Side-chain changes in a nanobody designed against a Halobacteriovoraceae peptidase-domain protein

The target is the Peptidase S24/S26A/S26B/S26C domain-containing protein of a Halobacteriovoraceae bacterium.

Target sequence: MKITKEEFNKIKSNFKKPRQVKILTGSMDPFIKAGDRVTIRPFNSEDLKEFDTIVFWQDDKLICHFLYKKEVRSDSLVYHTKGLNSKELDSPVNEEQILGVVTAPTLPSWKKFLMRFIF

Starting nanobody, numbered sequentially along the chain: QVQLQESGGGLVQAGGSLRLSCAVSGSSVSFFDVDWYRQAPGKQRELVASLSVLGGTKYADSVKGRFTITRDNAKNTVYLQMNSLKPEDTAVYYCHADDVFNPNPDEPRDYWGQGTQVTVSS

This is the structural model for those sequences.
């Protein structure tokens, strides 16, 4: 099932307040299991931190993965993301592709610390 | 105002197929989590299939491999393709939508259709 860039832009422009969305994939299992509802808030160009969970548009779909790292390229930020169960990083993500940030569930600080050594 | 209208129910012999439609008006179907539920007489309503705004799908074990939920954005419609139908699939089927990205927080998020009867004869 595909979401075009035009459809994504409409979703993003309408997304003004925190919402619960259903996750039906397993790329973040067991942190987020298929069938879970997560709360996401709109992204407003805030400073994101390592292992925040973000929702972004890529390859005609919405993806919910961890922020692995940020990279400064010339005059802009590029975001590198990865699913908990993915072997490889996602293609780089630009700011305009970011829909929102997961605010529930969140990893506790000790797990974020461990992720730096395991992930 | 968001409205859901189911169609495509009817009488079919066991082993047959039906395609249910859930036509959405008043908003884009791409903003919704959409579920199909069914309720047989004397039983509780049960989830049959789910489709997330994030693109994933989930099915009840009793229909997995036989039923398929899909979305057609051009027609603003969600479908439930039901194959290899059994008498135990006989129920009223309901479309449910959660308008995930509605910009007006004072409007209802949850919408239900009125249901469509599916009857599978042996």
């Amino acid at each position: 099932m595909k979401i075009t860039k035009e459809e994504f832009n409409k979703i993003k422009s309408n997304f003004k307040k925190p919402r619960q969305v259903k996750i039906l994939t397993g790329s973040m299992d067991p942190f987020i299991k298929a069938g879970d509802r997560v709360t996401i808030r709109p992204f407003n160009s805030e400073d994101l931190k390592e292992f925040d969970t973000i929702v972004f548009w890529q390859d005609d779909k919405l993806i919910c993965h961890f922020l692995y790292k940020k990279e400064v390229r010339s005059d802009s930020l590029v975001y590198h993301t990865k699913g908990l169960n993915s072997k490889e990083l996602d293609s780089p993500v630009n700011e305009e592709q970011i829909l929102g940030v997961v605010t529930a569930p969140t990893l506790p600080s000790w797990k974020k610390f461990l992720m730096r050594f395991i992930f | 105002q968001v409205q859901l209208q189911e169609s495509g129910g009817g009488l079919v012999q066991a082993g047959g197929s039906l395609r249910l439609s859930c036509a959405v008006s008043g908003s884009s179907v791409s903003f919704f989590d959409v579920d199909w539920y069914r309720q047989a007489p004397g039983k509780q309503r049960e989830l049959v299939a789910s489709l997330s705004v994030l693109g994933g799908t989930k099915y009840a074990d009793s229909v997995k491999g036989r039923f398929t939920i899909t979305r057609d954005n051009a027609k603003n419609t969600v479908y439930l393709q039901m194959n290899s139908l059994k008498p135990e699939d006989t129920a009223v089927y309901y479309c449910h939508a959660d308008d995930v990205f509605n910009p007006n927080p004072d409007e209802p998020r949850d919408y239900w259709g009125q249901g469509t009867q599916v009857t599978v004869s042996s």

All structures and binding outcomes here are computed predictions, and none comes from an experiment.

1. The first candidate carries p.Leu54Ile + p.Gly56Leu, both in CDR2. Leu54 rests against target Val21, Ile23 and Leu62, while Gly56 grazes target Leu24 and Thr25. With these changes, the complex is predicted to be less stable than the starting one. No reliable pose emerges; earlier branching at 54 or added bulk at 56 may fit poorly.

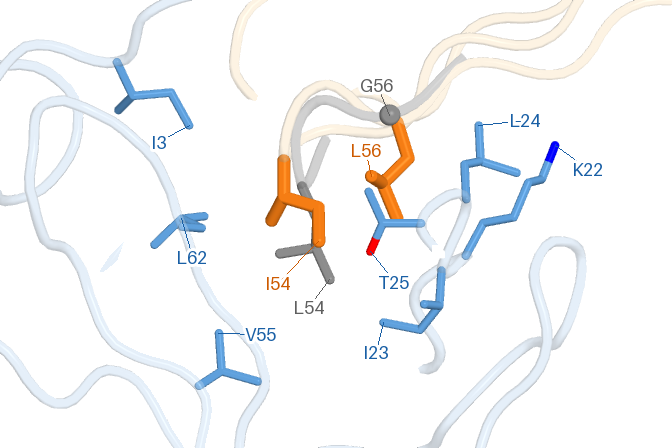
p.Leu54Ile + p.Gly56Leu laid onto the earlier pose near target Ile23, Leu24 and Leu62, with old side chains gray, new ones orange and target residues blue. Only one of the repeated predictions is pictured each time, with dashes for its possible hydrogen bonds; the discussion ignores those that don't recur across predictions.

2. In p.Gly56Ile + p.Val100Tyr, the same glycine changes along with CDR3 Val100, which touches target Val21 and hydrogen-bonds through its backbone to target Arg19. The predicted binding verdict is unfavorable. The placement is uncertain, and either larger side chain could crowd the interface.

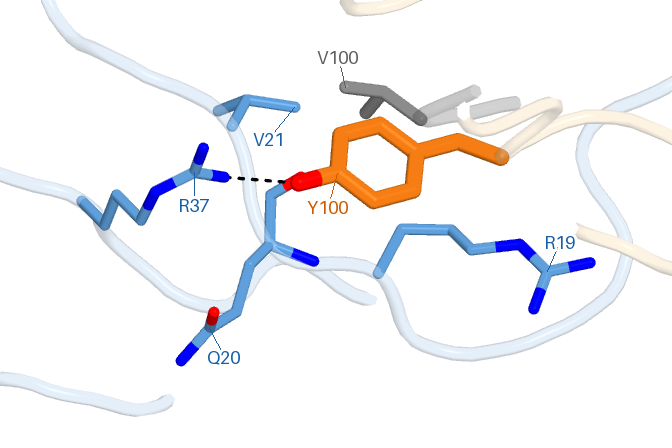
p.Val100Tyr beside target Arg19, Gln20 and Val21.

3. Next is p.Ser50Glu + p.Lys58Met, in CDR2. Ser50 only brushes target Lys22 and Leu24, and Lys58 lies against that leucine. The pair is expected to strengthen the complex and becomes the best design so far. Glu50 forms a salt bridge with target Lys22, while Met58 covers target Leu24 and Ala34. Both plausibly help, one by pairing charges and the other by suiting a nonpolar patch.

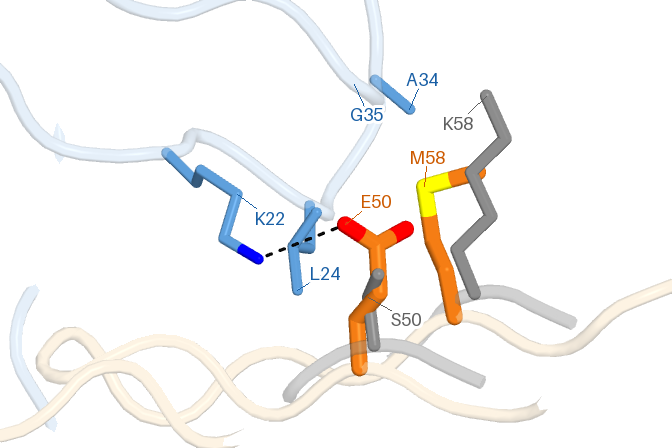
p.Ser50Glu + p.Lys58Met with target Lys22, Leu24 and Ala34.

4. The candidate p.Ser52Pro + p.Gly56Ser alters a CDR2 serine that hydrogen-bonds to the backbone of target Lys22 and touches Lys22 and Leu24. Gly56 just reaches target Leu24. The modelled complex is far less stable than the best design so far, and has no dependable pose. Proline cannot donate a hydrogen bond, which may contribute.

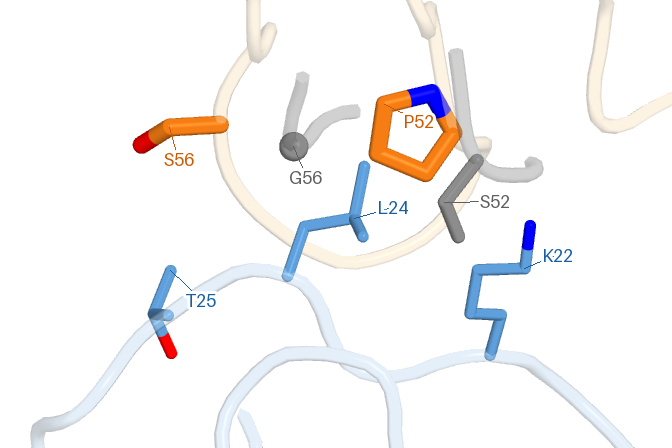
p.Ser52Pro + p.Gly56Ser near target Lys22, Leu24 and Thr25.

5. With p.Phe31Trp + p.Ser52Glu, that serine changes together with CDR1 Phe31, which lies on Lys10 and Ile11 of the target helix. The computed verdict is strongly unfavorable. No trustworthy arrangement results. Glutamate may be too long for a site against the target backbone, though the larger ring could also interfere.

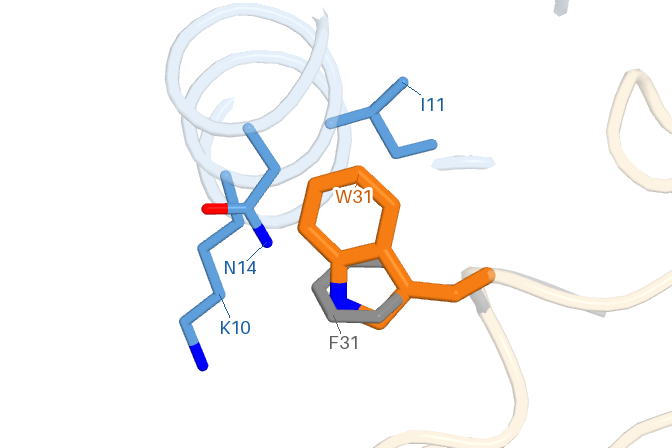
p.Phe31Trp laid onto the earlier pose beside target Lys10, Ile11 and Asn14.

6. The changes p.Glu50Gly + p.Asn102Leu replace the salt-bridge partner of target Lys22 and a CDR3 residue whose backbone bonds to target Arg19. They are expected to weaken the complex greatly. The pose is unresolved, but glycine cannot pair with the lysine, and leucine may suit the charged surroundings of the arginine poorly.

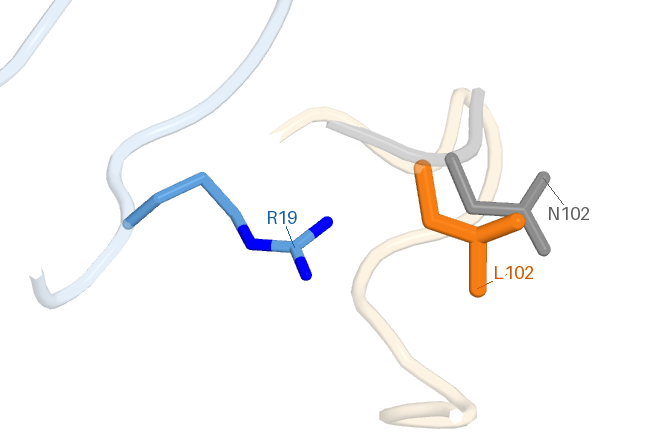
p.Asn102Leu next to target Arg19.

7. In p.Glu50Asp + p.Leu51Asp, the acid facing target Lys22 is shortened, and CDR2 Leu51, which touches target Met1, becomes acidic. The complex is predicted to be about as stable as before, so the best design so far stands. Asp50 keeps the salt bridge, and Asp51 trades the Met1 contact for a hydrogen bond from its backbone to target Lys22. Charge may matter more than length at 50.

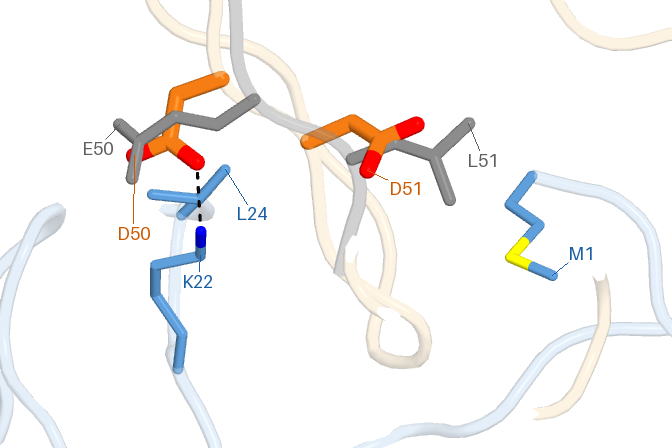
p.Glu50Asp + p.Leu51Asp with target Met1, Lys22 and Leu24.

8. The pair p.Leu54Asn + p.Val100Thr makes two nonpolar residues polar. Leu54 now sits against target Val21, Val55 and Leu62, and the Val100 backbone bonds to target Arg19. The predicted verdict is heavily unfavorable, with no credible pose. Burying an amide among hydrophobic side chains is a likely cost, although the threonine may add to it.

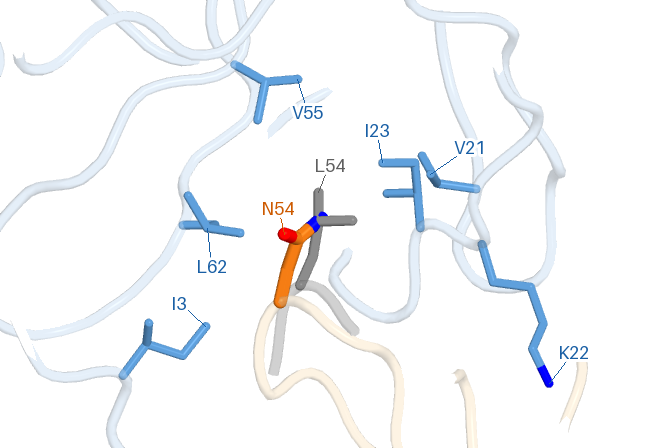
p.Leu54Asn laid onto the earlier pose among target Val21, Val55 and Leu62.

9. In p.Leu51Met + p.Asn102Asp, the original residues contact target Met1 and, through the binder backbone, target Arg19, respectively. These changes are expected to strengthen the complex, and both are carried forward. The two contacts persist, and binder Pro105 gains one with target Lys17. The contacts explain little, though an acid may suit this basic stretch of the target.

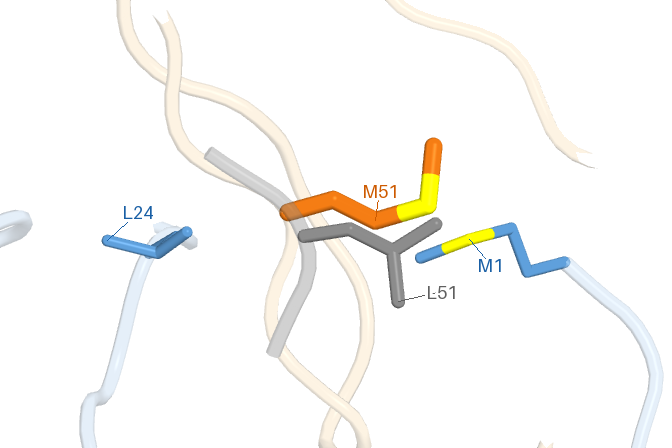
p.Leu51Met near target Met1 and Leu24.

10. The candidate p.Glu50Ser + p.Met51Leu restores two starting residues, at the salt bridge to target Lys22 and the contact with target Met1. The modelled complex is less stable than the best design so far. Leu51 still meets Met1, but Ser50 scarcely reaches Lys22, and binder Asn73 loses its bond to the target Lys2 backbone. Binder Asp33 gains a bond to the target Lys22 backbone and Asp98 a salt bridge to target Arg37, apparently too little to compensate.

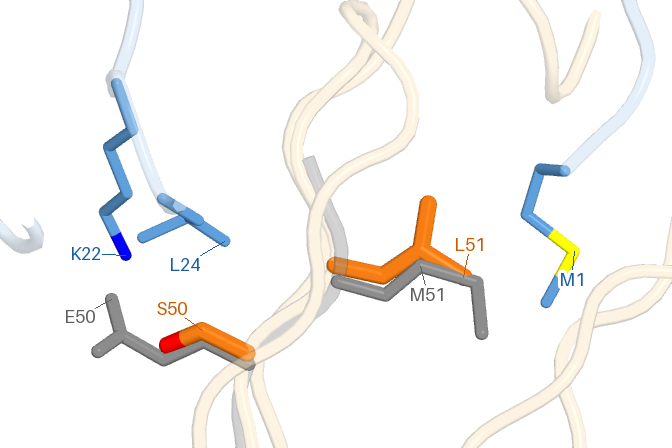
p.Glu50Ser + p.Met51Leu with target Met1, Lys22 and Leu24.

11. In p.Ser52Thr + p.Phe101Val, the serine bonded to the target Lys22 backbone gains a methyl group. CDR3 Phe101, nestled against target Ile11, Phe15 and Leu99, loses its ring. The computed verdict is sharply unfavorable, and the binder cannot be placed reliably. Valine probably underfills the hydrophobic site, and threonine may be crowded despite retaining a hydroxyl.

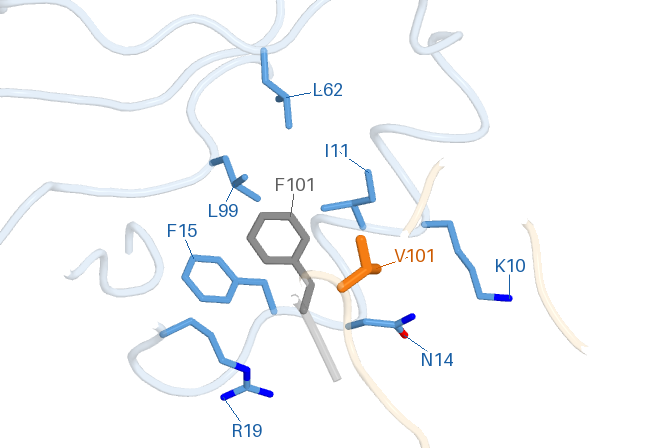
p.Phe101Val laid onto the earlier pose near target Ile11, Phe15 and Leu99.

12. The changes p.Leu54Met + p.Gly55Thr affect the leucine on target Val21 and Leu62 and a CDR2 glycine that skims target Met1, Leu24 and Thr25. They are expected to leave stability about unchanged and are not retained. Met54 additionally reaches target Ile23, Val55, Ile63 and Cys64, Thr55 bonds to the target Leu62 backbone, and binder Arg109 no longer lies near the like-charged target Arg19. Why these apparent gains bring no benefit is unclear.

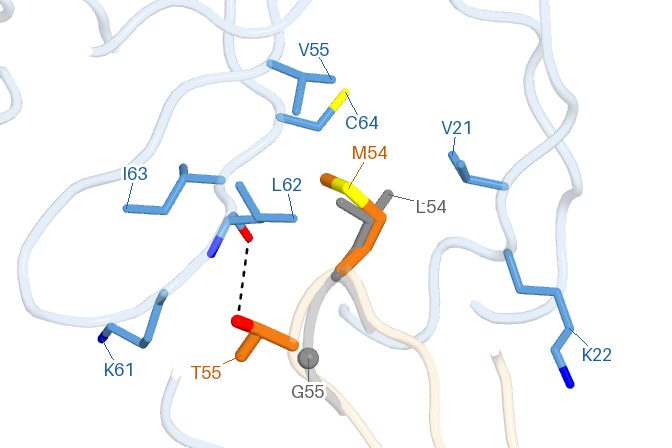
p.Leu54Met + p.Gly55Thr with target Val21, Val55, Leu62 and Cys64.

13. With p.Phe31Gln + p.Val100Asn, amides replace the ring on target Lys10 and Ile11 and the valine beside target Arg19 and Val21. The complex is predicted to be much less stable. Gln31 hydrogen-bonds to target Asn14 but gives up the ring's packing, Asn100 keeps the valine's contacts, and binder Pro103 meets target Lys16. Lost nonpolar cover on the helix is a plausible cause, though a polar residue at 100 may also cost.

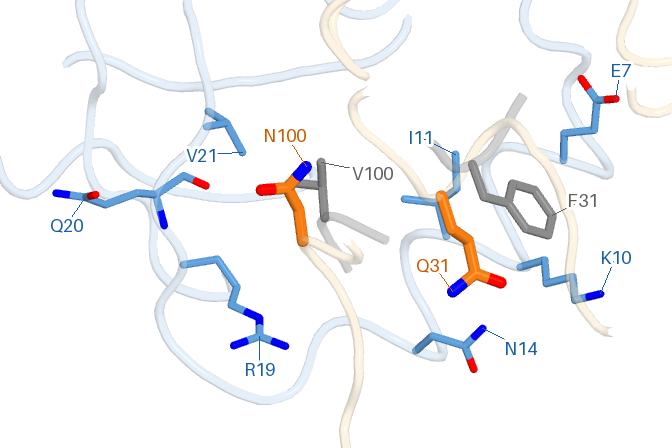
p.Phe31Gln + p.Val100Asn with target Ile11, Asn14, Arg19 and Val21.

14. In p.Gly55Val + p.Gly56Tyr, both glycines lightly touch target Met1, Leu24 and Thr25 beforehand. The predicted verdict is strongly unfavorable, without a settled pose. Since the similarly branched threonine is tolerated at 55, suspicion falls on 56, where the loop may need glycine's small size or flexibility.

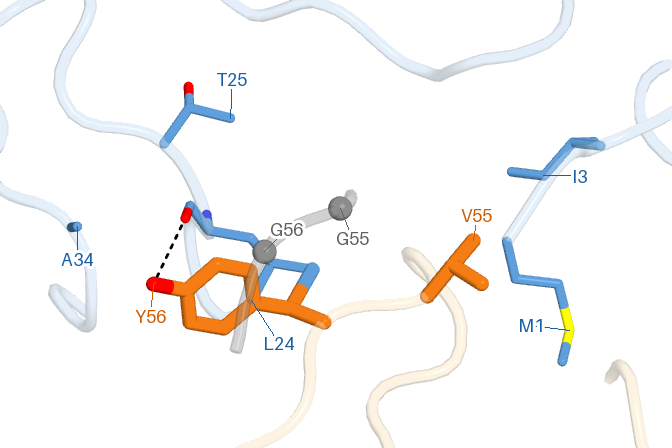
p.Gly55Val + p.Gly56Tyr near target Met1, Leu24 and Thr25.

15. The pair p.Ser28Pro + p.Ser52Leu replaces a CDR1 serine at the fringe of target Glu7 and the serine bonded to the target Lys22 backbone. It is expected to weaken the complex severely. No convincing pose appears. Leucine adds bulk and lacks a hydroxyl, consistent with a tight polar site at 52, although proline could also distort CDR1.

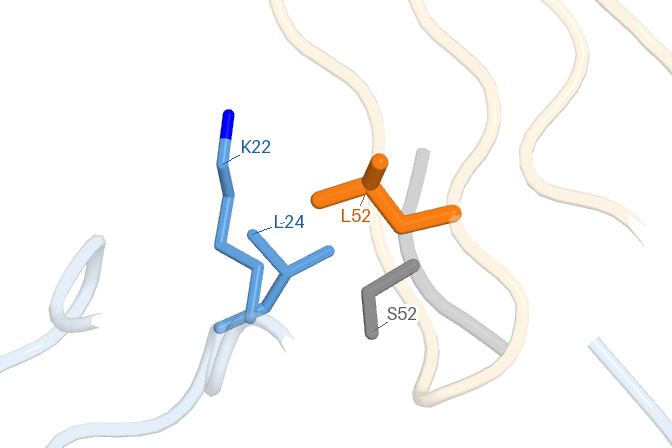
p.Ser52Leu beside target Lys22 and Leu24.

16. In p.Ser30Tyr + p.Phe101Trp, CDR1 Ser30 initially hydrogen-bonds to target Glu7, and Phe101 contacts target Ile11, Phe15 and Leu99. The modelled complex is far more stable, and both changes are kept. Tyr30 spreads over target Ile3, Glu7 and Ile11, while Trp101 keeps the phenylalanine's partners. Binder Phe31 gains target Asn14, and Val100 loses target Val21. Broader aromatic cover around target Ile11 probably explains the gain, but neither change is tested alone.

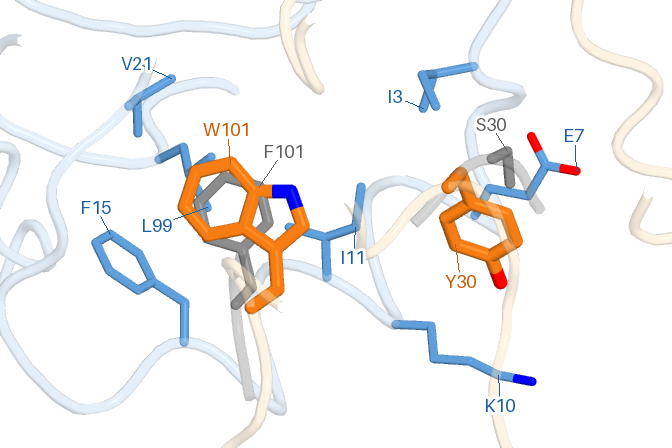
p.Ser30Tyr + p.Phe101Trp with target Ile3, Glu7, Ile11, Phe15 and Leu99.

The best design overall carries p.Ser30Tyr + p.Ser50Glu + p.Leu51Met + p.Lys58Met + p.Phe101Trp + p.Asn102Asp. Its interface is modelled with confidence, and its predicted binding is far better than that of the starting nanobody.

Final sequence: QVQLQESGGGLVQAGGSLRLSCAVSGSSVYFFDVDWYRQAPGKQRELVAEMSVLGGTMYADSVKGRFTITRDNAKNTVYLQMNSLKPEDTAVYYCHADDVWDPNPDEPRDYWGQGTQVTVSS

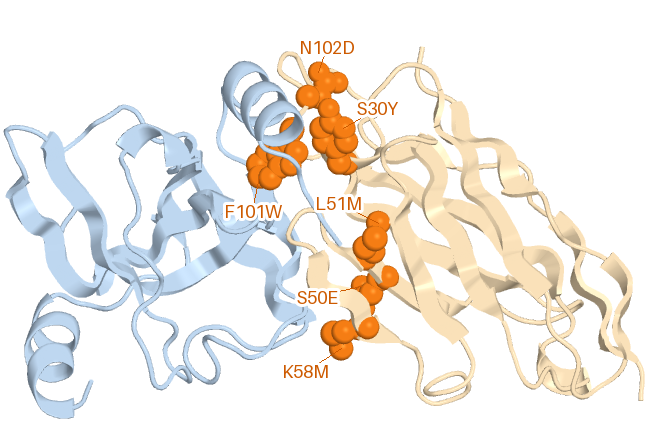
The whole final complex, with the target pale blue, the binder pale orange and side chains that differ from the start as orange spheres.

The predictions favor aromatic residues at binder positions 30, 31 and 101, covering the target helix around Ile11 and the adjoining Phe15 and Leu99. They favor acids around target Lys22, with Asp35 joined by glutamate or aspartate at 50, and serine at 52 to bond with that lysine's backbone. Leucine or methionine at 54 suits target Val21 and Leu62, and methionines at 51 and 58 suit target Met1 and Leu24, respectively. The backbone of Val100 and Asp102 holds target Arg19, while framework Arg71 and Asn73, never varied, engage the target's N-terminal region.

The predictions discourage replacing binder Ser52 or Gly56, removing the acid at 50, shrinking the ring at 101, or placing polar residues at 31, 54 or 100. Because every candidate pairs two changes, these preferences for individual positions remain inferences.